# A minibinder for a Bacteroidota thioredoxin, swap by swap

Our target is thioredoxin from Bacteroidota.

Target sequence: MKNTLFLLLILSSFYACKNDKKNEPTPDDSQQEIITNEKTDSVKTPILLGIYPVDALKKEPYAEWYITAYDAYKPNQKLIEDLKSHLKNDVTIKLYMGTWCEDSWREVPAFIKILDQSGFDKSKLTTIMLDENKTSPAGLVKGMNITNLPTIIFYKNNQEINRIVEIPIETLEKDMFVILCGQFYRHAYDF

Starting binder sequence: NIIMKIVRKTIKILDKIFKKLLLQYMELKAKKGAKKSDINAKRAKVVAYARAITRLNQWLQAQ

A model of the two together, with the target as the first chain:
Amino acid sequence: MKNTLFLLLILSSFYACKNDKKNEPTPDDSQQEIITNEKTDSVKTPILLGIYPVDALKKEPYAEWYITAYDAYKPNQKLIEDLKSHLKNDVTIKLYMGTWCEDSWREVPAFIKILDQSGFDKSKLTTIMLDENKTSPAGLVKGMNITNLPTIIFYKNNQEINRIVEIPIETLEKDMFVILCGQFYRHAYDF
Amino acid sequence: NIIMKIVRKTIKILDKIFKKLLLQYMELKAKKGAKKSDINAKRAKVVAYARAITRLNQWLQAQ
Repeated sequence: MKNTLFLLLILSSFYACKNDKKNEPTPDDSQQEIITNEKTDSVKTPILLGIYPVDALKKEPYAEWYITAYDAYKPNQKLIEDLKSHLKNDVTIKLYMGTWCEDSWREVPAFIKILDQSGFDKSKLTTIMLDENKTSPAGLVKGMNITNLPTIIFYKNNQEINRIVEIPIETLEKDMFVILCGQFYRHAYDF
Repeated sequence: NIIMKIVRKTIKILDKIFKKLLLQYMELKAKKGAKKSDINAKRAKVVAYARAITRLNQWLQAQ
């Protein structure tokens, strides 16, 4: 019964992908392919690979952890107000994550909620989904030094100003404020 | 002036401790079968040291 449901889900995903281009921003492989680890007998949650809008996480099978964590996070409202002005003009963001990654399950929904409440134009956010080896189709990680997930990279005038790697030092919204203001910031893996 | 020198020395001491804790945390995360409570406890120590170092450096920057 579980194996039959898994096969039906795979087939449904293929049909949905063929008929729904709106949900795929520019995946290199053109398909939302289910990747299973052949080393286990248990059914694994499919992973996303390549560029996707974060709204893809609002759908099954990711919605359970995404919506739950999004709704539970309570951003500091004074910092949200401060972030609104700092996120204007030439700020762009790259988010590297894995749909299999527990740190991404915790941090990404919270980060997106901060962006939503701060009024950030999410057309300026690029989300790159990686596999368990932290690789992606078409070399999307090449030269980016992605060592831990999630990695959130902040740009001004098309230049990287800083990044948050896996664990915020204070909170996500405080770390973002510190980065955007040019205060001293060193991410958790910067030794 | 003397206070700033003490703060810089304190940062160097904390940084040595932080680097050891971070390596222990990375090893623990990579270990198959490691308890989540042990991982979370080590992460909390890593973050506490990273936070202290960050706040001291921000204080120096504001001088």

The structures and the changes in binding that we discuss are all computed predictions, and none has been measured.

## Around the target's E170 and R186

We begin on the binder's second helix with R51H, and predicted affinity is lower. The original arginine forms a salt bridge with the target's E170, hydrogen bonds to the backbone of I169 and E170, and lies against both residues. Histidine, shorter and mostly uncharged, still touches E170 and hydrogen bonds to it, but the rest is lost as the binder shifts. That loss probably explains the drop. The starting design remains our parent sequence, the best so far, on which each variant is built and against which it is judged.

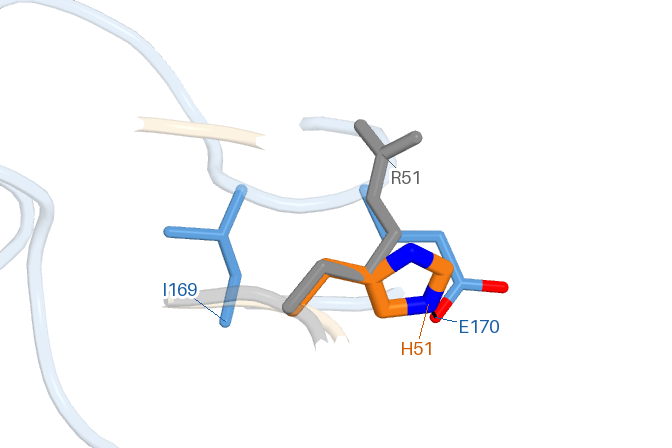
R51H beside target I169 and E170, with the old side chain in gray, the new one in orange and target residues in blue. Only one of the repeated predictions is pictured each time, with dashes for its possible hydrogen bonds; the discussion ignores those that don't recur across predictions.

On the first helix, D15E leaves predicted affinity about the same. The binder's aspartate forms a salt bridge with the target's R186. Glutamate offers the same charge on a side chain one carbon longer and makes the same bridge, so the extra reach seems to add little in this setting. We keep the parent sequence.

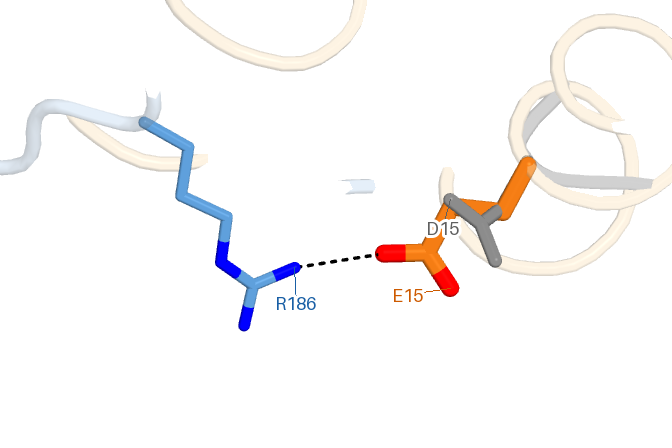
D15E beside target R186, with the old binder laid onto the new pose.

Back on helix 2, R51M gives a poorer predicted binder. Methionine is long and flexible, and it still rests against the target's E170, but it replaces neither arginine's salt bridge nor its backbone hydrogen bonds. Helix 1 picks up contacts with the target's S12, Y15 and A16, which apparently do not make up the difference.

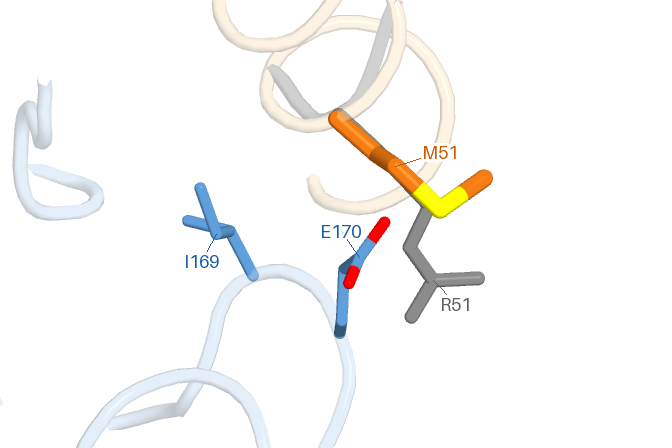
R51M with target I169 and E170.

With L22V, on helix 1, predicted affinity is essentially unchanged. Leucine lies against the target's aromatic Y189 and F191, while the smaller valine reaches only F191. As the binder adjusts, its F18 gains contact with the target's R186 and D190, which may offset the loss. The parent sequence keeps its leucine.

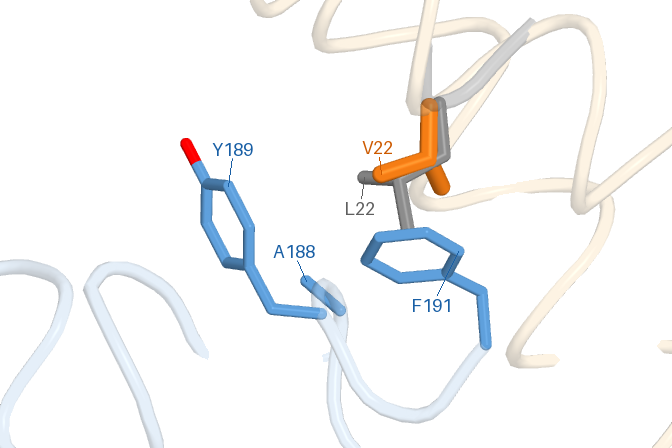
L22V with target A188, Y189 and F191.

## Along the binder's second helix

Near the end of helix 2, the swap Q61R lowers predicted affinity. Glutamine hydrogen bonds to the backbone of the target's G182 and F184 and sits against Q183, whereas arginine merely leans on F184. An amide can both donate and accept hydrogen bonds, and that probably suits this stretch of loop backbone better than a longer, charged group.

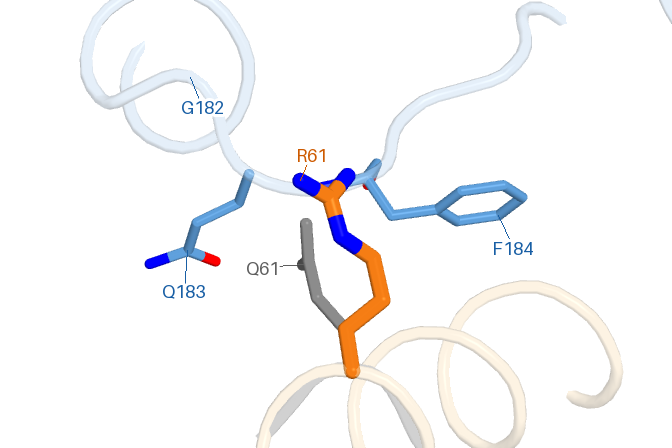
Q61R beside target G182, Q183 and F184.

At the other end of the helix, K36R makes no appreciable difference to predicted affinity. Lysine forms a salt bridge with the target's E102, and so does arginine. One positive side chain stands in for another, and the parent sequence stays as it is.

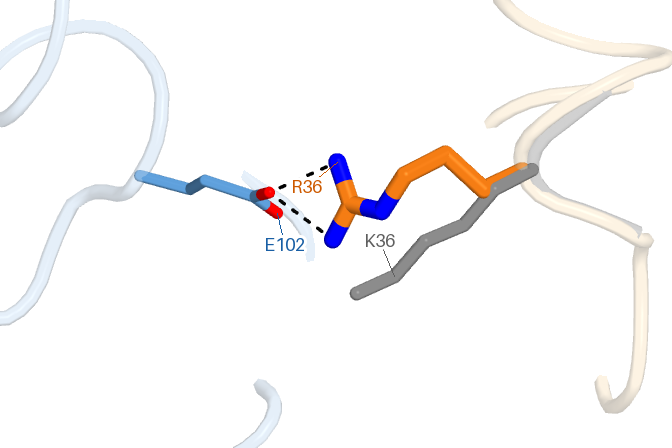
K36R next to target E102.

Now take R51F, which is a poorer predicted binder than the parent sequence. The ring covers the target's I169 and E170, as arginine does, but it has no charge for E170 and no donor for the backbone. Helix 1 also loses contacts, between binder Y25 and target I167 and between binder M26 and target Y189. Simply occupying the space at position 51 appears to be insufficient.

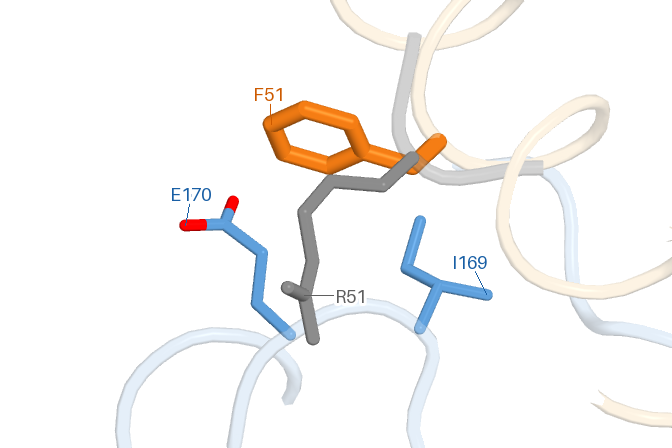
R51F against target I169 and E170.

What about reversing a charge? With K36E, predicted affinity stays roughly level. The salt bridge to the target's E102 is gone, and two negative groups now sit close together, so the contacts alone would suggest a penalty. Perhaps water screens this pair well enough that it counts for little either way. The swap is not carried forward.

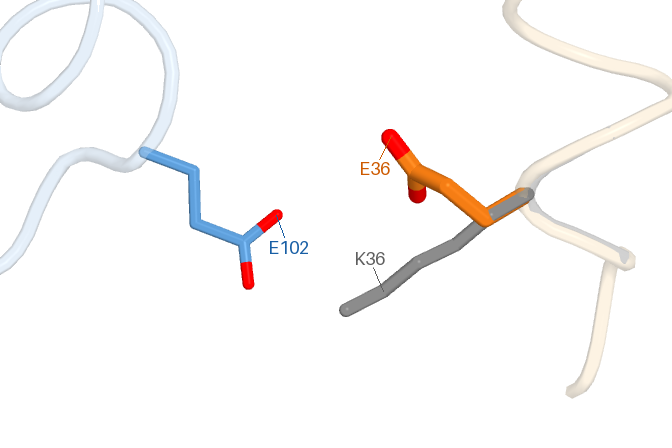
K36E next to target E102.

For R43W, further along helix 2, predicted affinity is much lower. The arginine touches the target's I167 and sits near the like charge of R106. Tryptophan removes that charge pairing, keeps I167 and adds the target's A188, which looks attractive locally. But the binder shifts, and its Y25 loses both a hydrogen bond to target E166 and contact with I167. The cost of the bulky ring may therefore be paid on the neighbouring helix.

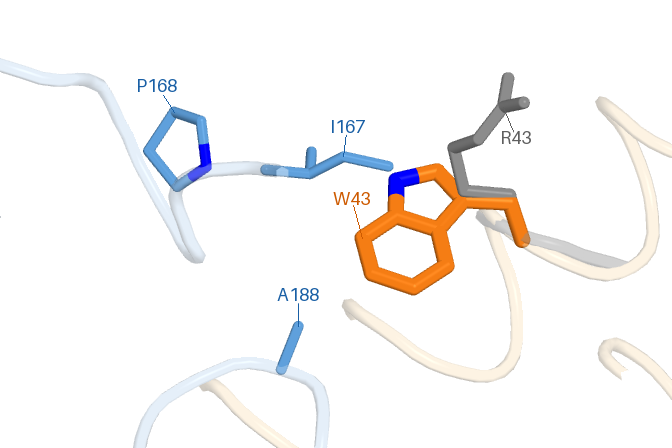
R43W with target I167, P168 and A188.

The R51I variant is a far poorer predicted binder. It cannot be placed reliably on the target, so we have no new contacts to inspect. We can say that a short, branched hydrocarbon cannot supply arginine's salt bridge to target E170 or its backbone hydrogen bonds, which fits the other swaps here. Why isoleucine costs so much more remains unclear.

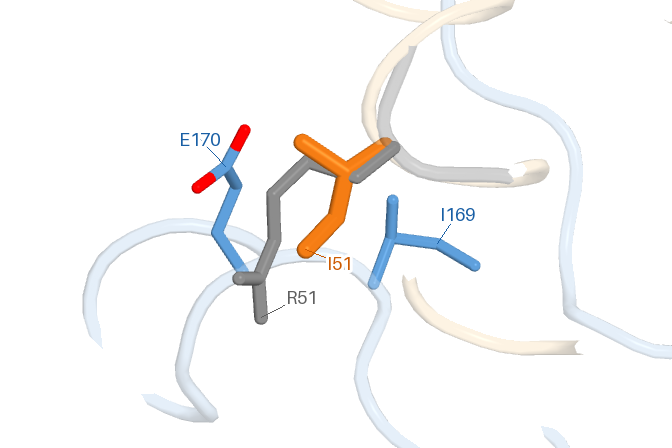
R51I laid onto the earlier design's pose, with target I169 and E170.

One helical turn along, R55F also sends predicted affinity much lower. Like its neighbour R51, the binder's R55 forms a salt bridge with the target's E170. Phenylalanine finds no lasting partner on the target, and the binder's Y25 slips off target I167. The acidic E170 seems to be best served by having both arginines around it.

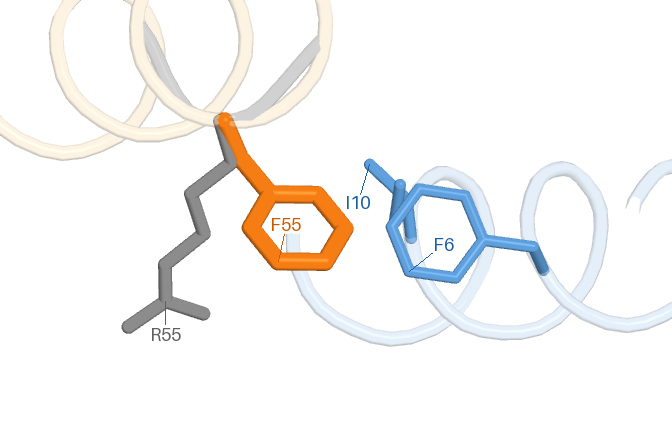
R55F with target F6 and I10, the old binder laid onto the new pose.

## The target's loop from G182 to F184

Still working from the starting design, we come to Q58M on helix 2, and predicted affinity falls. Glutamine hydrogen bonds to the backbone of the target's F184. Methionine is similar in size but lacks the amide, and it only grazes Q183. That points to the polar tip as the useful part of this side chain.

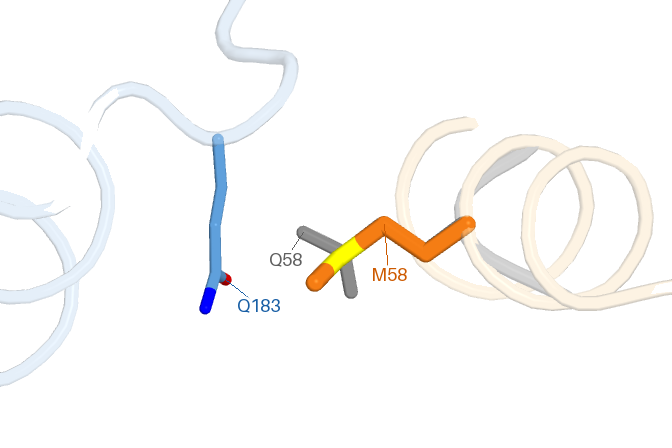
Q58M beside target Q183.

Putting a small polar residue there, Q58S, likewise makes a poorer predicted binder. Serine can form hydrogen bonds, but it is presumably too short to reach the backbone of target F184, and it keeps no consistent contact. The binder's N57 also loses its contact with F184, and Q61 its hydrogen bond to that residue. Q58 may help hold its neighbours against the loop.

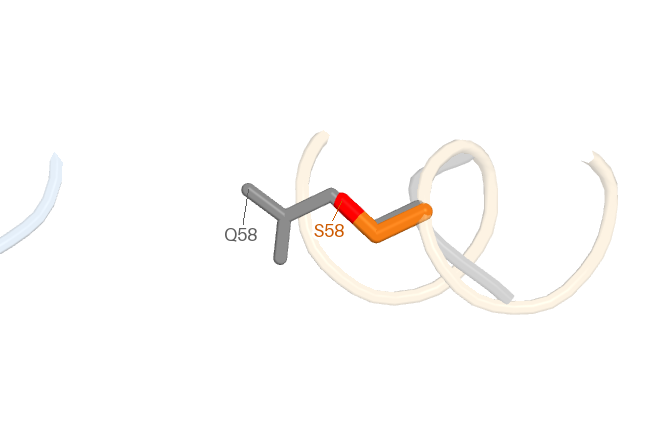
Q58S, with no target residue close enough to be drawn.

With Q61F, predicted affinity is again lower. The ring settles against the target's F184, as does the binder's Q58, but the hydrogen bonds from position 61 to the backbone of G182 and F184 disappear. Arginine makes much the same trade at this position, so the likely lesson is that touching F184 does not replace bonding to the loop.

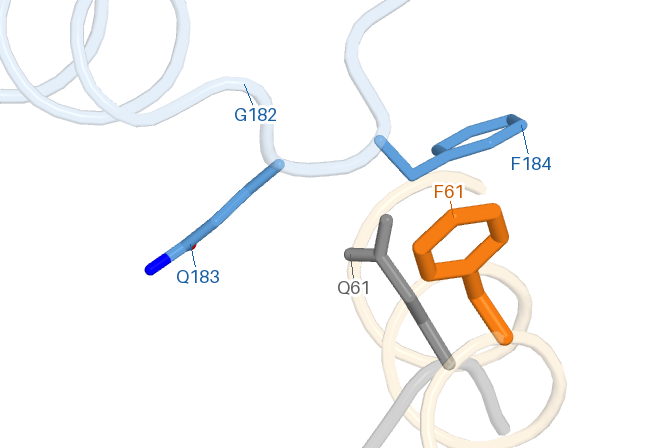
Q61F with target G182, Q183 and F184.

## Beside the target's I169

In the middle of helix 2, A50L gives higher predicted affinity. Alanine scarcely reaches the target's I169, while leucine fits against both I169 and A188. The larger side chain probably fills spare room between these nonpolar residues and shields them from water, and the alanine has no polar side-chain bond to give up. This variant becomes the parent sequence.

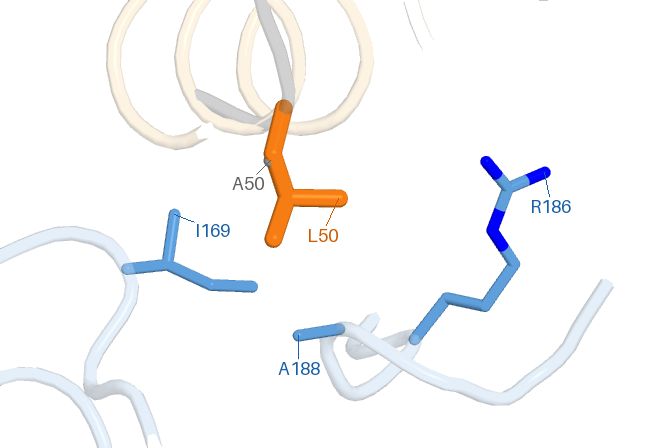
A50L among target I169, R186 and A188.

From that parent we go larger with L50F, and the result is a much poorer predicted binder. Where leucine meets the target's I169 and A188, phenylalanine keeps I169, leaves A188 and meets E170, K174, V178 and Y185, with the whole binder docked differently. A plausible reading is that the rigid ring cannot fit where leucine does and forces a less favourable arrangement. We stay with L50.

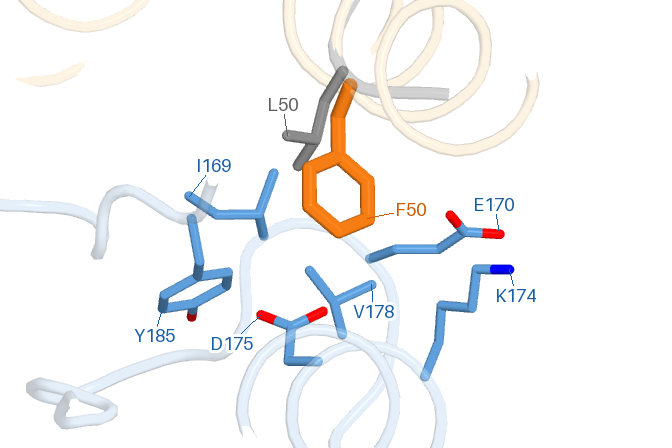
L50F with target I169, E170, K174, D175, V178 and Y185, the old binder laid onto the new pose.

## Along the binder's first helix

We return to D15E, now with L50 in place, and this time predicted affinity is higher. Glutamate preserves aspartate's salt bridge to the target's R186 and also lies against F191. The surroundings rearrange: the binder's L50 and I53 both gain contact with F191, while its L22 exchanges F191 for the target's A188.

The same swap is neutral in the starting design, and the two backgrounds differ only at position 50. We can infer that its benefit depends on the leucine, perhaps because together they help enclose the target's aromatic ring. The parent sequence now carries both A50L and D15E.

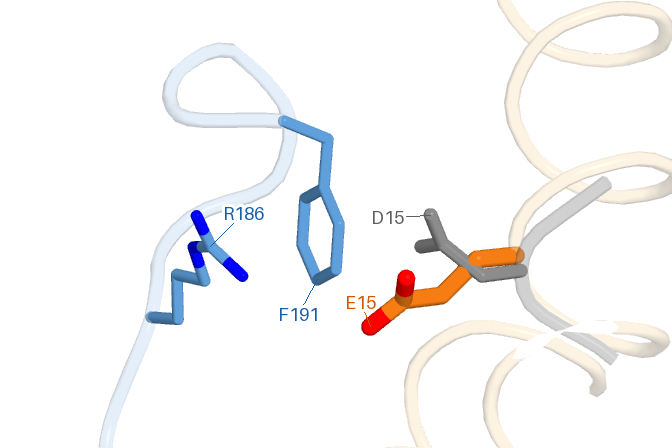
D15E with target R186 and F191.

Further along helix 1, Y25I makes predicted affinity much lower. Tyrosine hydrogen bonds to the target's E166 and rests on I167, whereas isoleucine, shorter and without a hydroxyl, has no stable hold on the target. The binder's F18 and L22 also lose target A188, and its M26 loses Y189. Some contacts form elsewhere, but the tyrosine seems to help seat this whole helix, and we keep it.

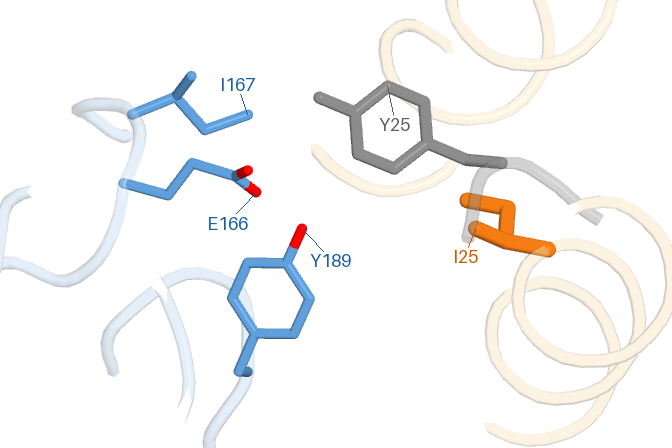
Y25I with target E166, I167 and Y189.

## The whole interface

The best design overall carries A50L and D15E. It is a far better predicted binder than the starting design, and its interface is modelled with confidence.

Final binder sequence: NIIMKIVRKTIKILEKIFKKLLLQYMELKAKKGAKKSDINAKRAKVVAYLRAITRLNQWLQAQ

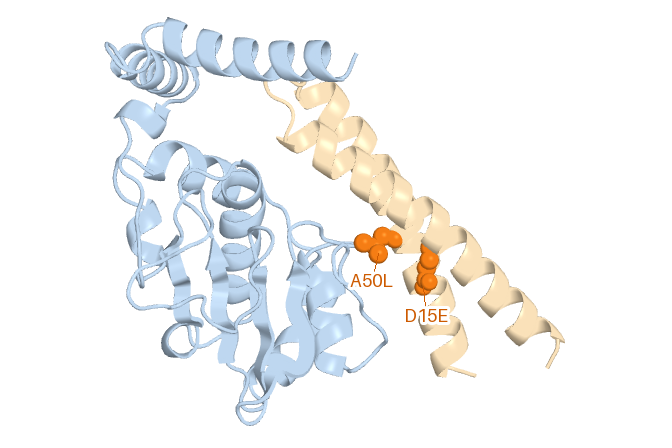
The final complex, with the target in pale blue, the binder in pale orange and the side chains changed by D15E and A50L as orange spheres.

So what does this target want from a binder? On helix 2, the predictions favor arginines at 51 and 55, both paired with the target's E170, with R51 also bonding to the loop backbone. They favor glutamines at 58 and 61, whose amides reach the backbone around the target's F184. On helix 1, they favor tyrosine at 25, offering a hydroxyl to target E166 and a ring to I167.

For the nonpolar patch formed by the target's I169, A188 and F191, the predictions favor a medium-sized aliphatic residue at binder position 50, with leucine ahead of both alanine and phenylalanine. Once that leucine is present, they prefer glutamate at 15, where it reaches both R186 and F191 of the target. Binder position 36 tolerates either charge, and position 22 accepts valine, at least in the starting design.

The predictions argue against trading the key polar bonds for hydrophobic contact alone, and against bulky rings at binder positions 43 and 50, where new local contacts come with a disturbed fit elsewhere. What they favor is keeping the polar anchors and filling the nearby nonpolar space with a side chain just large enough for it.